Student: The surface this nanobody covers is a patch of beta strands and neighboring loops on the archaeal UPF0235 protein MCON_1367.

The target sequence is: MDYAEALDSHPLGCIIRFEVVPGSSRLAVPSGFNPWRRSLEARLTEKPSRGRANRQLVEELARILGVDESGIEVIKGEKSGRKLLLVKGIEKDRAVLILKPLLDQ

The starting nanobody is: QVQLQESGGGLVQAGGSLRLSCAASGYTVSDRINGWYRQAPGKEREFVAAITLRGYTEYADSVKGRFTISRDNAKNTVYLQMNSLKPEDTAVYYCAALDHINDRVGYYWGQGTQVTVSS

Structure prediction before any mutation:
């Protein structure tokens, strides 16, 4: 599996495709990879209302990648399970190296 | 359908200024990342500036402090103010709008506008 397909380089940072399941019984970021949509999966314990799930996704992704939360912006899919996130302060190749062990289990 | 039309290019002396405009249709400029790229003859297209949905901006090192990206949501237009122009800034300048097409990040591009800086 080529998990790098969920990530794209950008001069502002790294763009990451996510499919999220809010209101889950457990938190997992990432929780998997969808090769058909070329997206990472995430399970979030927060509910989807009032941006709670988005904040949780941003917080967990920042922790995992070692970047500032303020540098992560939902750039598409604010109210959707299919999201694009812009992540400042990390290169695509570095992000893949961090995420790949979590996806390989 | 997204369309981008640049204007404001031209010939200018070194040290001068130009303001490029990018009229957008088919989307709202505040709903996407917008940017400017440039391509000099015989070179690859290179990043110049971008603005995010929240209004954060980023610039190529070669233009920082001289160029400013902005937008006017009422006119659905993105701008590039170019000050202290150098001969090295000579290029075709392209407006870009980021999109997510067929599960890939891509760009819609304008036709380009020529900027020529003479010494």
């Amino acid at each position: 599996m080529d998990y790098a397909e969920a990530l794209d380089s950008h001069p502002l940072g790294c763009i990451i495709r996510f499919e999220v399941v809010p209101g889950s019984s457990r938190l997992a970021v990432p929780s998997g990879f969808n090769p058909w949509r070329r997206s990472l999966e995430a399970r979030l314990t927060e509910k989807p209302s009032r941006g709670r799930a988005n904040r949780q996704l941003v917080e967990e992704l920042a922790r995992i990648l070692g970047v500032d939360e303020s540098g992560i912006e939902v750039i598409k899919g604010e109210k959707s399970g299919r999201k694009l996130l812009l992540v400042k302060g990390i290169e695509k190749d570095r992000a893949v190296l961090i995420l790949k062990p979590l996806l390989d289990q | 359908q997204v369309q981008l039309q640049e204007s404001g290019g031209g010939l200018v002396q070194a040290g001068g200024s130009l303001r490029l405009s990018c009229a957008a249709s088919g989307y709202t400029v505040s709903d996407r990342i917008n940017g400017w790229y440039r391509q000099a003859p015989g070179k690859e297209r290179e990043f110049v500036a971008a603005i995010t949905l929240r209004g954060y901006t980023e610039y190529a090192d070669s233009v920082k402090g001289r160029f400013t990206i902005s937008r006017d949501n009422a006119k659905n237009t993105v701008y590039l103010q170019m000050n202290s122009l150098k001969p090295e800034d000579t290029a075709v300048y392209y407006c870009a709008a980021l999109d997510h097409i067929n599960d890939r990040v891509g760009y819609y591009w304008g036709q380009g506008t020529q900027v020529t800086v003479s010494s």

How do they meet?

Tutor: With each chain numbered sequentially, not by an antibody scheme, the binder's CDR2 lies against target Leu12, Glu73 and Ile75, while CDR3 reaches target Asp8, His10, Ile15, Arg17, Arg38, Lys76 and Leu84. All structures and outcomes here are computed, and none is confirmed by experiment.

Student: Call the best design so far the template. What do His100Phe, Arg104Asp and Val105Leu do to the starting binder?

Tutor: The modelled interface improves, and this design becomes the template. In CDR3, Phe100 keeps histidine's contacts with target Arg17, Lys76 and Leu84, and Leu105 keeps valine's with target Asp8 and Ile15. Asp104 replaces a like-charge pairing with a salt bridge to target Arg38. Fuller nonpolar packing or the charge reversal could help; this design cannot separate them.

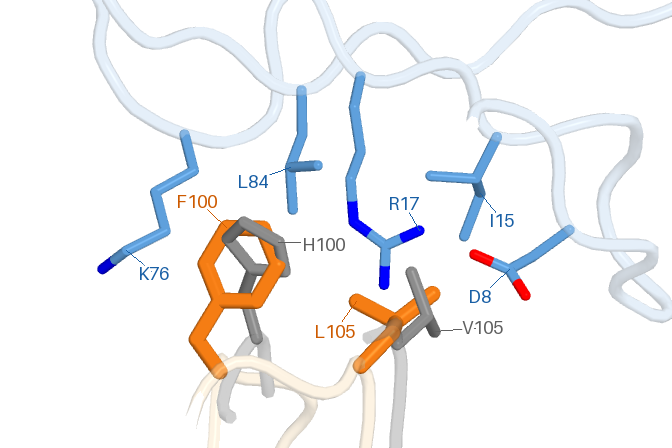
His100Phe and Val105Leu beside target Asp8, Ile15, Arg17, Lys76 and Leu84, with old side chains gray, new ones orange and target residues blue. These views use one predicted model apiece and draw its polar contacts as dashes; the description keeps to bonds found in a majority of the models.

Student: What about Phe100His alone?

Tutor: It ranks far worse. With histidine replacing the ring that rests on target Arg17, Lys76 and Leu84, the binder has no reliable placement. Phenylalanine probably suits the leucine and the hydrocarbon stems of those charged residues better than a smaller, polar ring does.

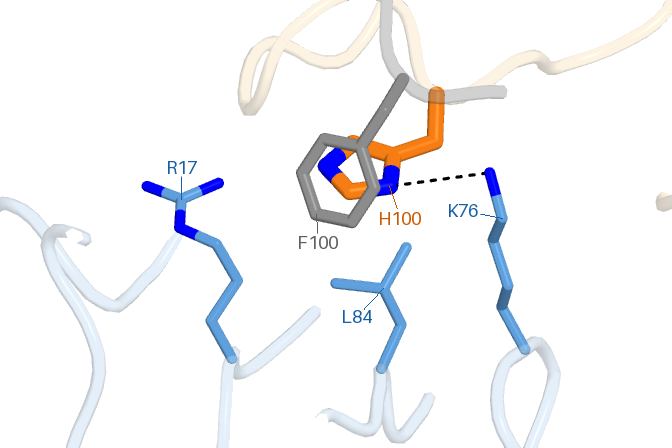
Phe100His near target Arg17, Lys76 and Leu84.

Student: And Ala50Ser, Thr52Leu and Leu105Arg?

Tutor: The combination is computed to be strongly unfavorable, leaving the pose uncertain. In the template's CDR2, Ala50 and Thr52 touch target Leu12, and Thr52 hydrogen-bonds to target Glu73. Leucine cannot make that bond, and arginine would bring charge against target Ile15. Either could contribute.

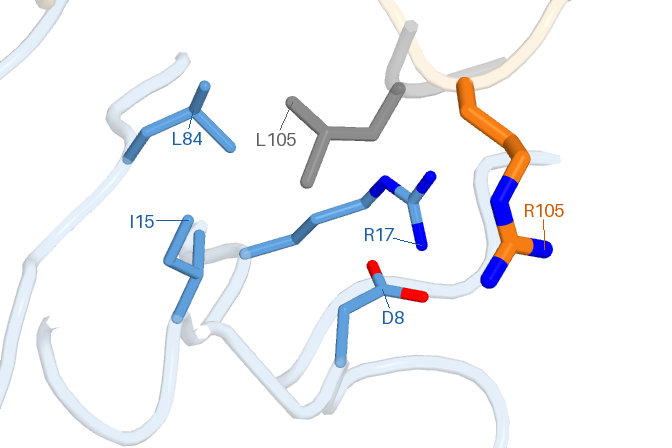
Leu105Arg, laid onto the template's pose, near target Asp8, Ile15, Arg17 and Leu84.

Student: How do Phe100His, Leu105Val and Tyr107Asn fare?

Tutor: The modelled interface deteriorates sharply, and no dependable pose remains. His100 is already damaging alone. Shortening the side chain against target Asp8 and Ile15, or removing the tyrosine bonded to target His10, may or may not add to that.

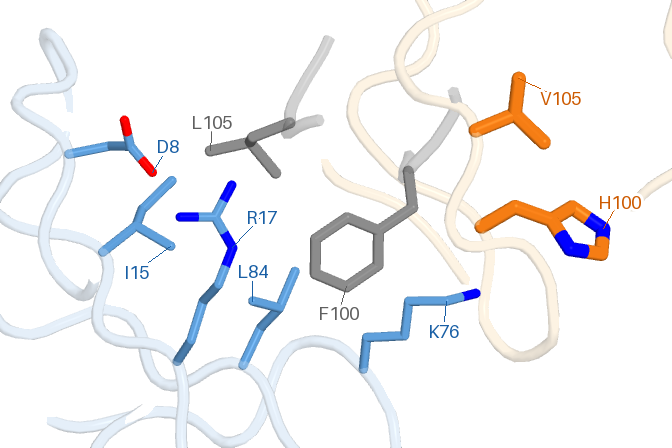
Phe100His and Leu105Val, overlaid on the template's pose, near target Ile15, Arg17, Lys76 and Leu84.

Student: What happens with Tyr56Ser, Phe100Tyr and Leu105Val?

Tutor: This design ranks worse. In CDR2, Ser56 keeps a hydrogen bond to target Lys88 but loses the packing there, and Thr52 leaves target Leu12. Tyr100 retains phenylalanine's partners, while Val105 touches target Ile15 and Leu84 instead of Asp8 and Ile15. Looser packing or the added hydroxyl at 100 might be responsible.

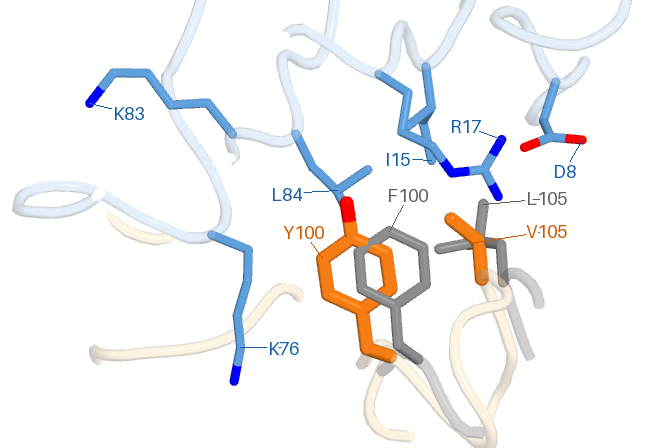
Phe100Tyr and Leu105Val among target Asp8, Ile15, Arg17, Lys76 and Leu84.

Student: And Leu98Trp with Phe100Leu?

Tutor: The pair is expected to reduce affinity greatly, and the binder's position becomes unclear. Leu98 in CDR3 only grazes target Ile15 and Ile75, but that need not mean there is room for tryptophan. Leu100 also gives up the aromatic face against target Arg17, Lys76 and Leu84.

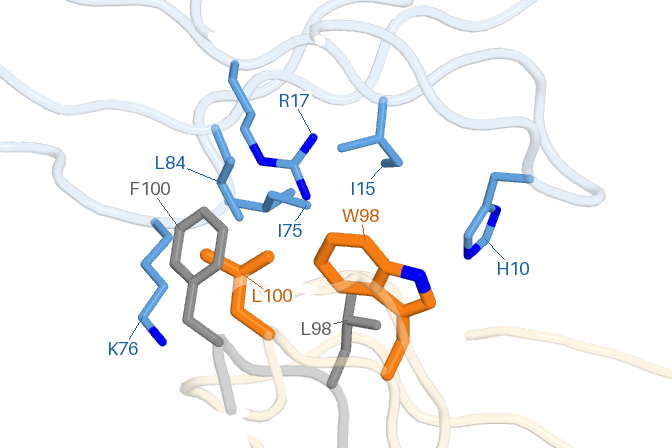
Leu98Trp and Phe100Leu near target Ile15, Arg17, Ile75, Lys76 and Leu84.

Student: What comes of Arg54Leu, Asp99Thr and Asp103Gly?

Tutor: They rank far worse, without a trustworthy pose. In the template, Arg54 of CDR2 bonds to the backbone of target Ser70 and Ile72 and forms a salt bridge with Glu73. In CDR3, Asp99 pairs with target Lys76, and Asp103's backbone bonds to target Arg38. Lost polar contacts and a loop loosened by glycine are both plausible causes.

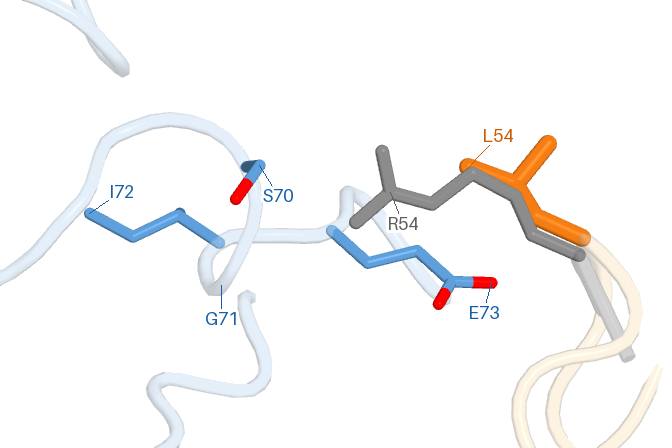
Arg54Leu beside target Ser70, Gly71, Ile72 and Glu73.

Student: What does Asp104Arg do by itself?

Tutor: The ranking is essentially unchanged, so the template keeps Asp104. Arginine gives up the salt bridge and lies against target Arg38 despite their like charges. That bridge apparently contributes little, or the new packing offsets its loss.

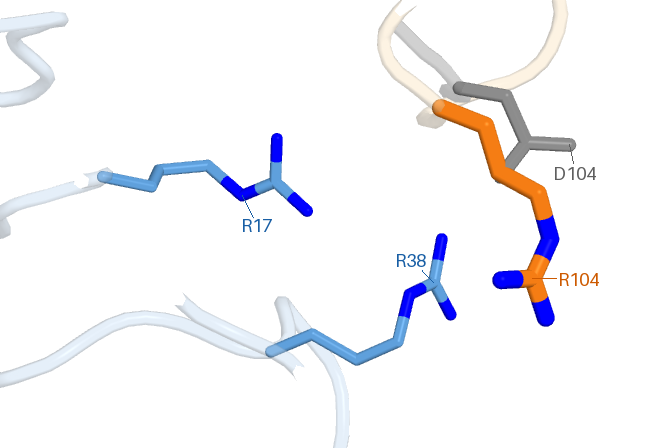
Asp104Arg near target Arg17 and Arg38.

Student: How about Ala50Tyr and Leu53Phe?

Tutor: The modelled interface deteriorates greatly, with no settled arrangement. In the template, Ala50 sits against target Leu12 and Leu53 against target Ile75. Two aromatic rings may crowd this part of CDR2, though neither change is isolated.

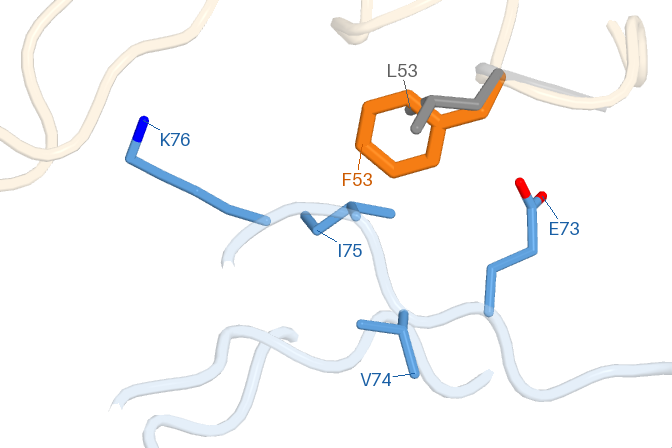
Leu53Phe, laid onto the template's pose, beside target Glu73, Val74, Ile75 and Lys76.

Student: And Arg32Ser, Thr52Val and Arg54Phe?

Tutor: These are computed to be highly unfavorable, and the pose is unresolved. Ser32 removes a CDR1 positive charge near target Lys76, which looks helpful. However, Val52 lacks the hydroxyl for target Glu73, and Phe54 cannot reproduce arginine's side-chain bonds, so lost polar contacts may outweigh any relief.

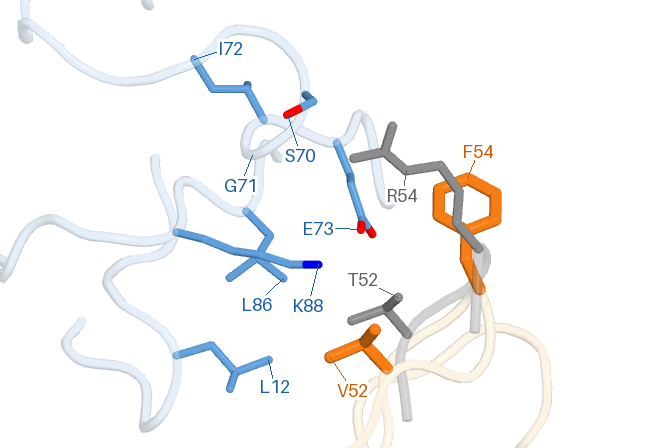
Arg54Phe and Thr52Val near target Leu12, Ser70, Ile72 and Glu73.

Student: What is the effect of Tyr107Gln?

Tutor: It is computed to be neutral, and the template stays. Tyrosine's hydrogen bond to target His10 gives way to a glancing contact, suggesting that this CDR3 bond is dispensable.

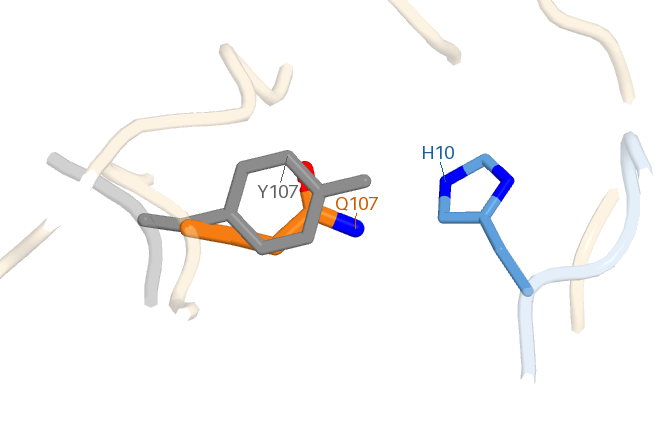
Tyr107Gln beside target His10.

Student: And Thr52Ser?

Tutor: This change is expected to enhance affinity, and it enters the template. Serine keeps the hydrogen bond to target Glu73 but no longer touches Leu12. Nearby, binder Glu58 gains contact with target Pro11, while Arg54 loses its salt bridge to target Glu73. Dropping the methyl group may let CDR2 settle more comfortably while preserving the hydroxyl.

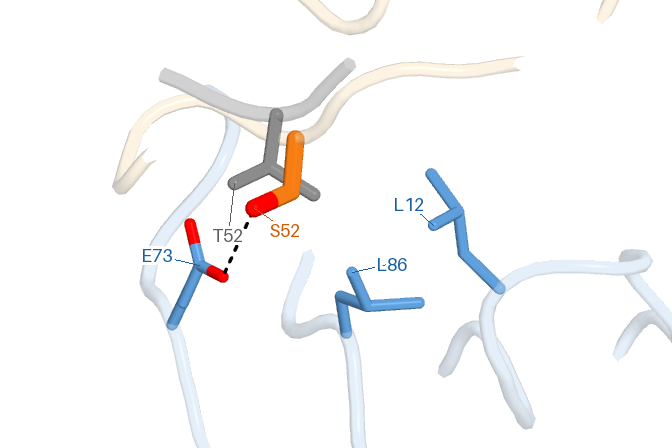
Thr52Ser among target Leu12, Glu73 and Leu86.

Student: How does Tyr56Ser fare on that template?

Tutor: It ranks about the same and is not kept. Position 56 trades a hydrogen bond to the backbone of target Ser70 for one to target Lys88. Binder Ile33 loses contact with target Ile75, and Leu53 its backbone bond to target Glu73, at no evident net cost.

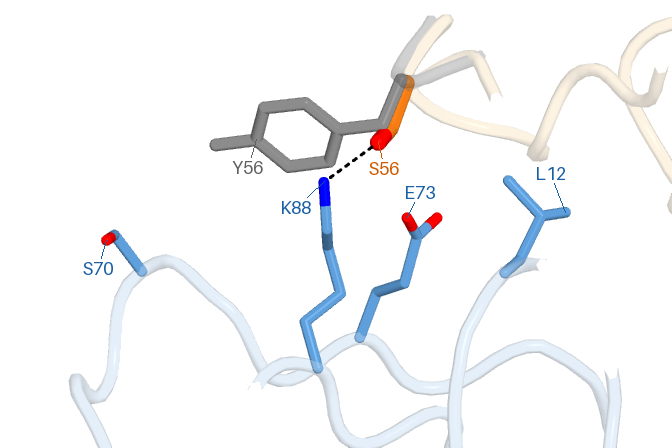
Tyr56Ser near target Leu12, Ser70, Glu73 and Lys88.

Student: What about Leu53Trp with Thr57Val?

Tutor: That design ranks far worse and cannot be placed reliably. Leu53 normally rests on target Ile75 and bonds through its backbone to Glu73, whereas Thr57 only brushes target Leu12. Excess bulk at 53 would fit both this result and the Phe53 design, but each includes another change.

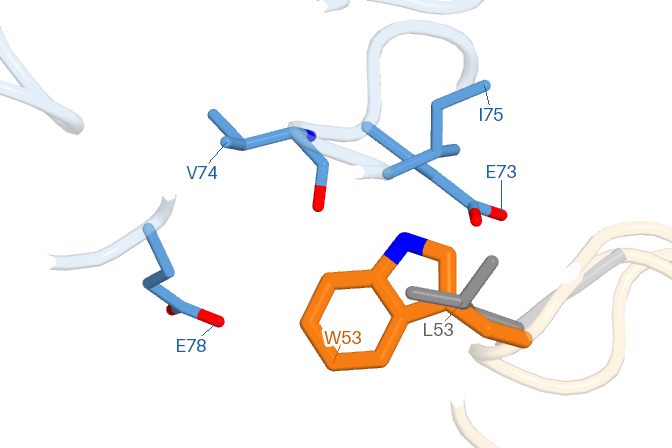
Leu53Trp beside target Glu73, Val74, Ile75 and Glu78.

Student: And Ser52Thr, Tyr56Ser and Glu58Tyr?

Tutor: A large drop in affinity is predicted, with no clear pose. Thr52 allows a defined interface in earlier designs, and Ser56 alone is neutral. Suspicion therefore falls on Tyr58, whose ring may not fit where glutamate meets target Pro11 and Leu12, although the combination could be responsible.

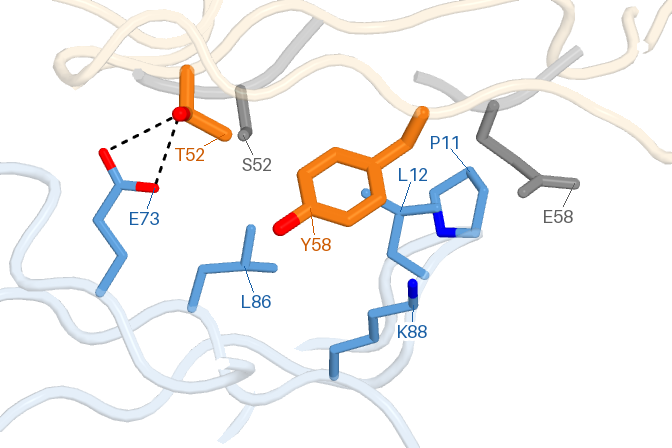
Glu58Tyr and Ser52Thr near target Pro11, Leu12 and Glu73.

Student: What does Arg54Glu do?

Tutor: The modelled interface holds about level, and Arg54 stays. Glutamate loses the bonds to the backbone of target Ser70 and Ile72, yet keeps its own backbone bond and packing with target Glu73, despite their like charges. A new salt bridge to target Lys88, plus binder Tyr56 touching target Leu12, may compensate.

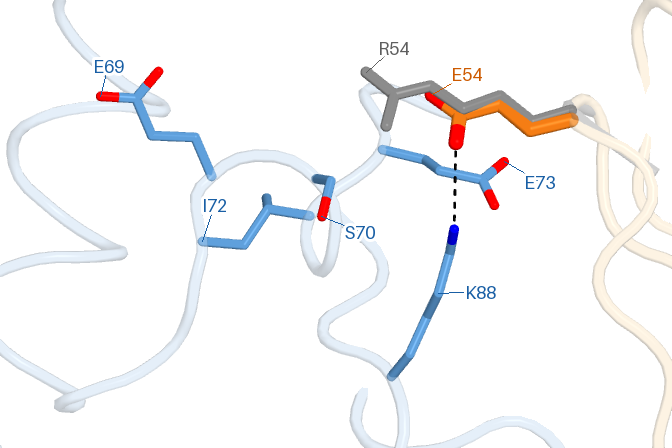
Arg54Glu among target Ser70, Ile72, Glu73 and Lys88.

Student: How do Ile33Leu and Tyr56Gln compare with the template?

Tutor: They are computed to be unfavorable. In CDR1, Leu33 still meets target Ile75 but exchanges Leu12 for His10. Gln56 loses the bond to target Ser70 and makes only faint contacts. Since position 56 tolerates serine, the altered shape at 33 may matter, but glutamine cannot be excluded.

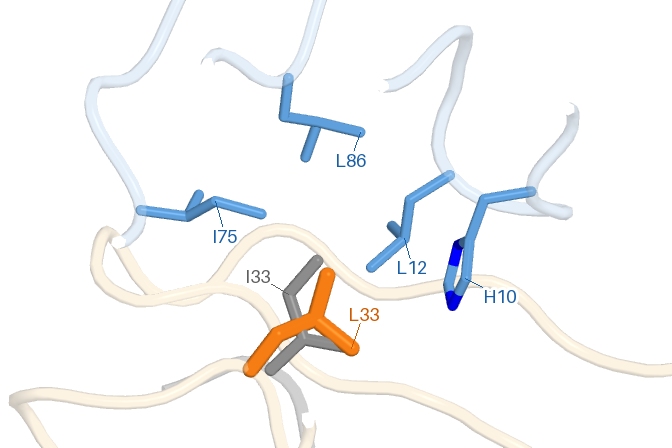
Ile33Leu near target His10, Leu12, Ile75 and Leu86.

Student: And Ile101Ala with Asp104Arg?

Tutor: This design ranks better, and both changes join the template. Neither residue at 101 contacts the target consistently, and Arg104 trades the salt bridge with target Arg38 for a like-charge approach. Target Lys76 loses both its bridge to binder Asp99 and its proximity to binder Arg32. These contacts do not explain the gain. Arg104's earlier neutrality points toward Ala101, perhaps through loop shape, though that comparison uses a different template.

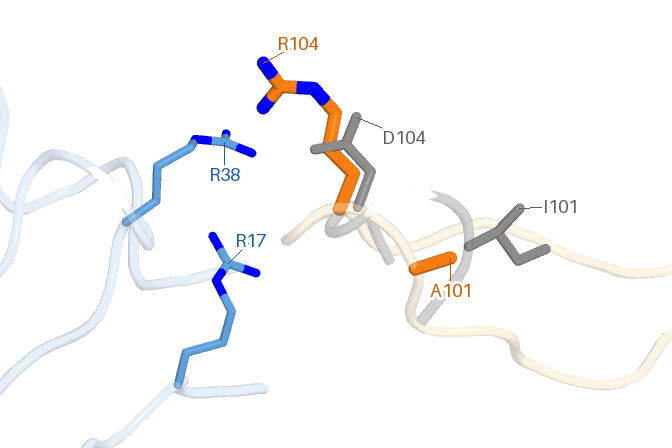
Asp104Arg and Ile101Ala with target Arg17 and Arg38.

Student: What about Leu105Ile?

Tutor: Predicted affinity hardly moves, so Leu105 remains. Isoleucine keeps contact with target Asp8 and touches Leu84 in place of Ile15. This patch seems to accept either shape.

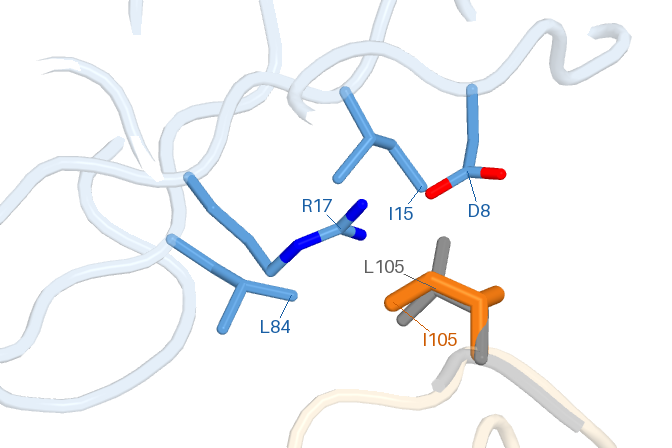
Leu105Ile among target Asp8, Ile15, Arg17 and Leu84.

Student: Which design is best overall?

Tutor: The one carrying Thr52Ser, His100Phe, Ile101Ala and Val105Leu, with Arg104 as at the start. It ranks far better than the starting nanobody, and its interface is predicted with confidence.

Its sequence is: QVQLQESGGGLVQAGGSLRLSCAASGYTVSDRINGWYRQAPGKEREFVAAISLRGYTEYADSVKGRFTISRDNAKNTVYLQMNSLKPEDTAVYYCAALDFANDRLGYYWGQGTQVTVSS

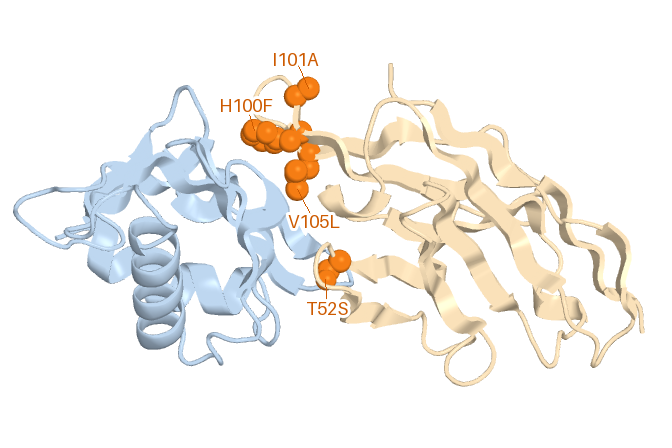
The whole final complex, with the target pale blue, the binder pale orange and side chains that differ from the start as orange spheres.

Student: So what does this target want from a binder?

Tutor: The predictions most clearly favor phenylalanine at binder position 100, against target Arg17, Lys76 and Leu84, and serine at 52, offering a small hydroxyl group to target Glu73. Leucine or isoleucine suits 105, beside target Asp8. With less certainty, they favor keeping binder Ile33, Ala50, Leu53 and Glu58 around target Pro11, Leu12 and Ile75, and having alanine at 101.

Charge matching appears less decisive: binder positions 54 and 104 accept either sign, while 56 and 107 each tolerate a smaller polar residue. The predictions disfavor histidine at 100. They also disfavor designs with aromatic bulk at 50, 53, 58 or 98, nonpolar replacements at 52 or 54, or arginine at 105, though those warnings all rest on changes made in combination.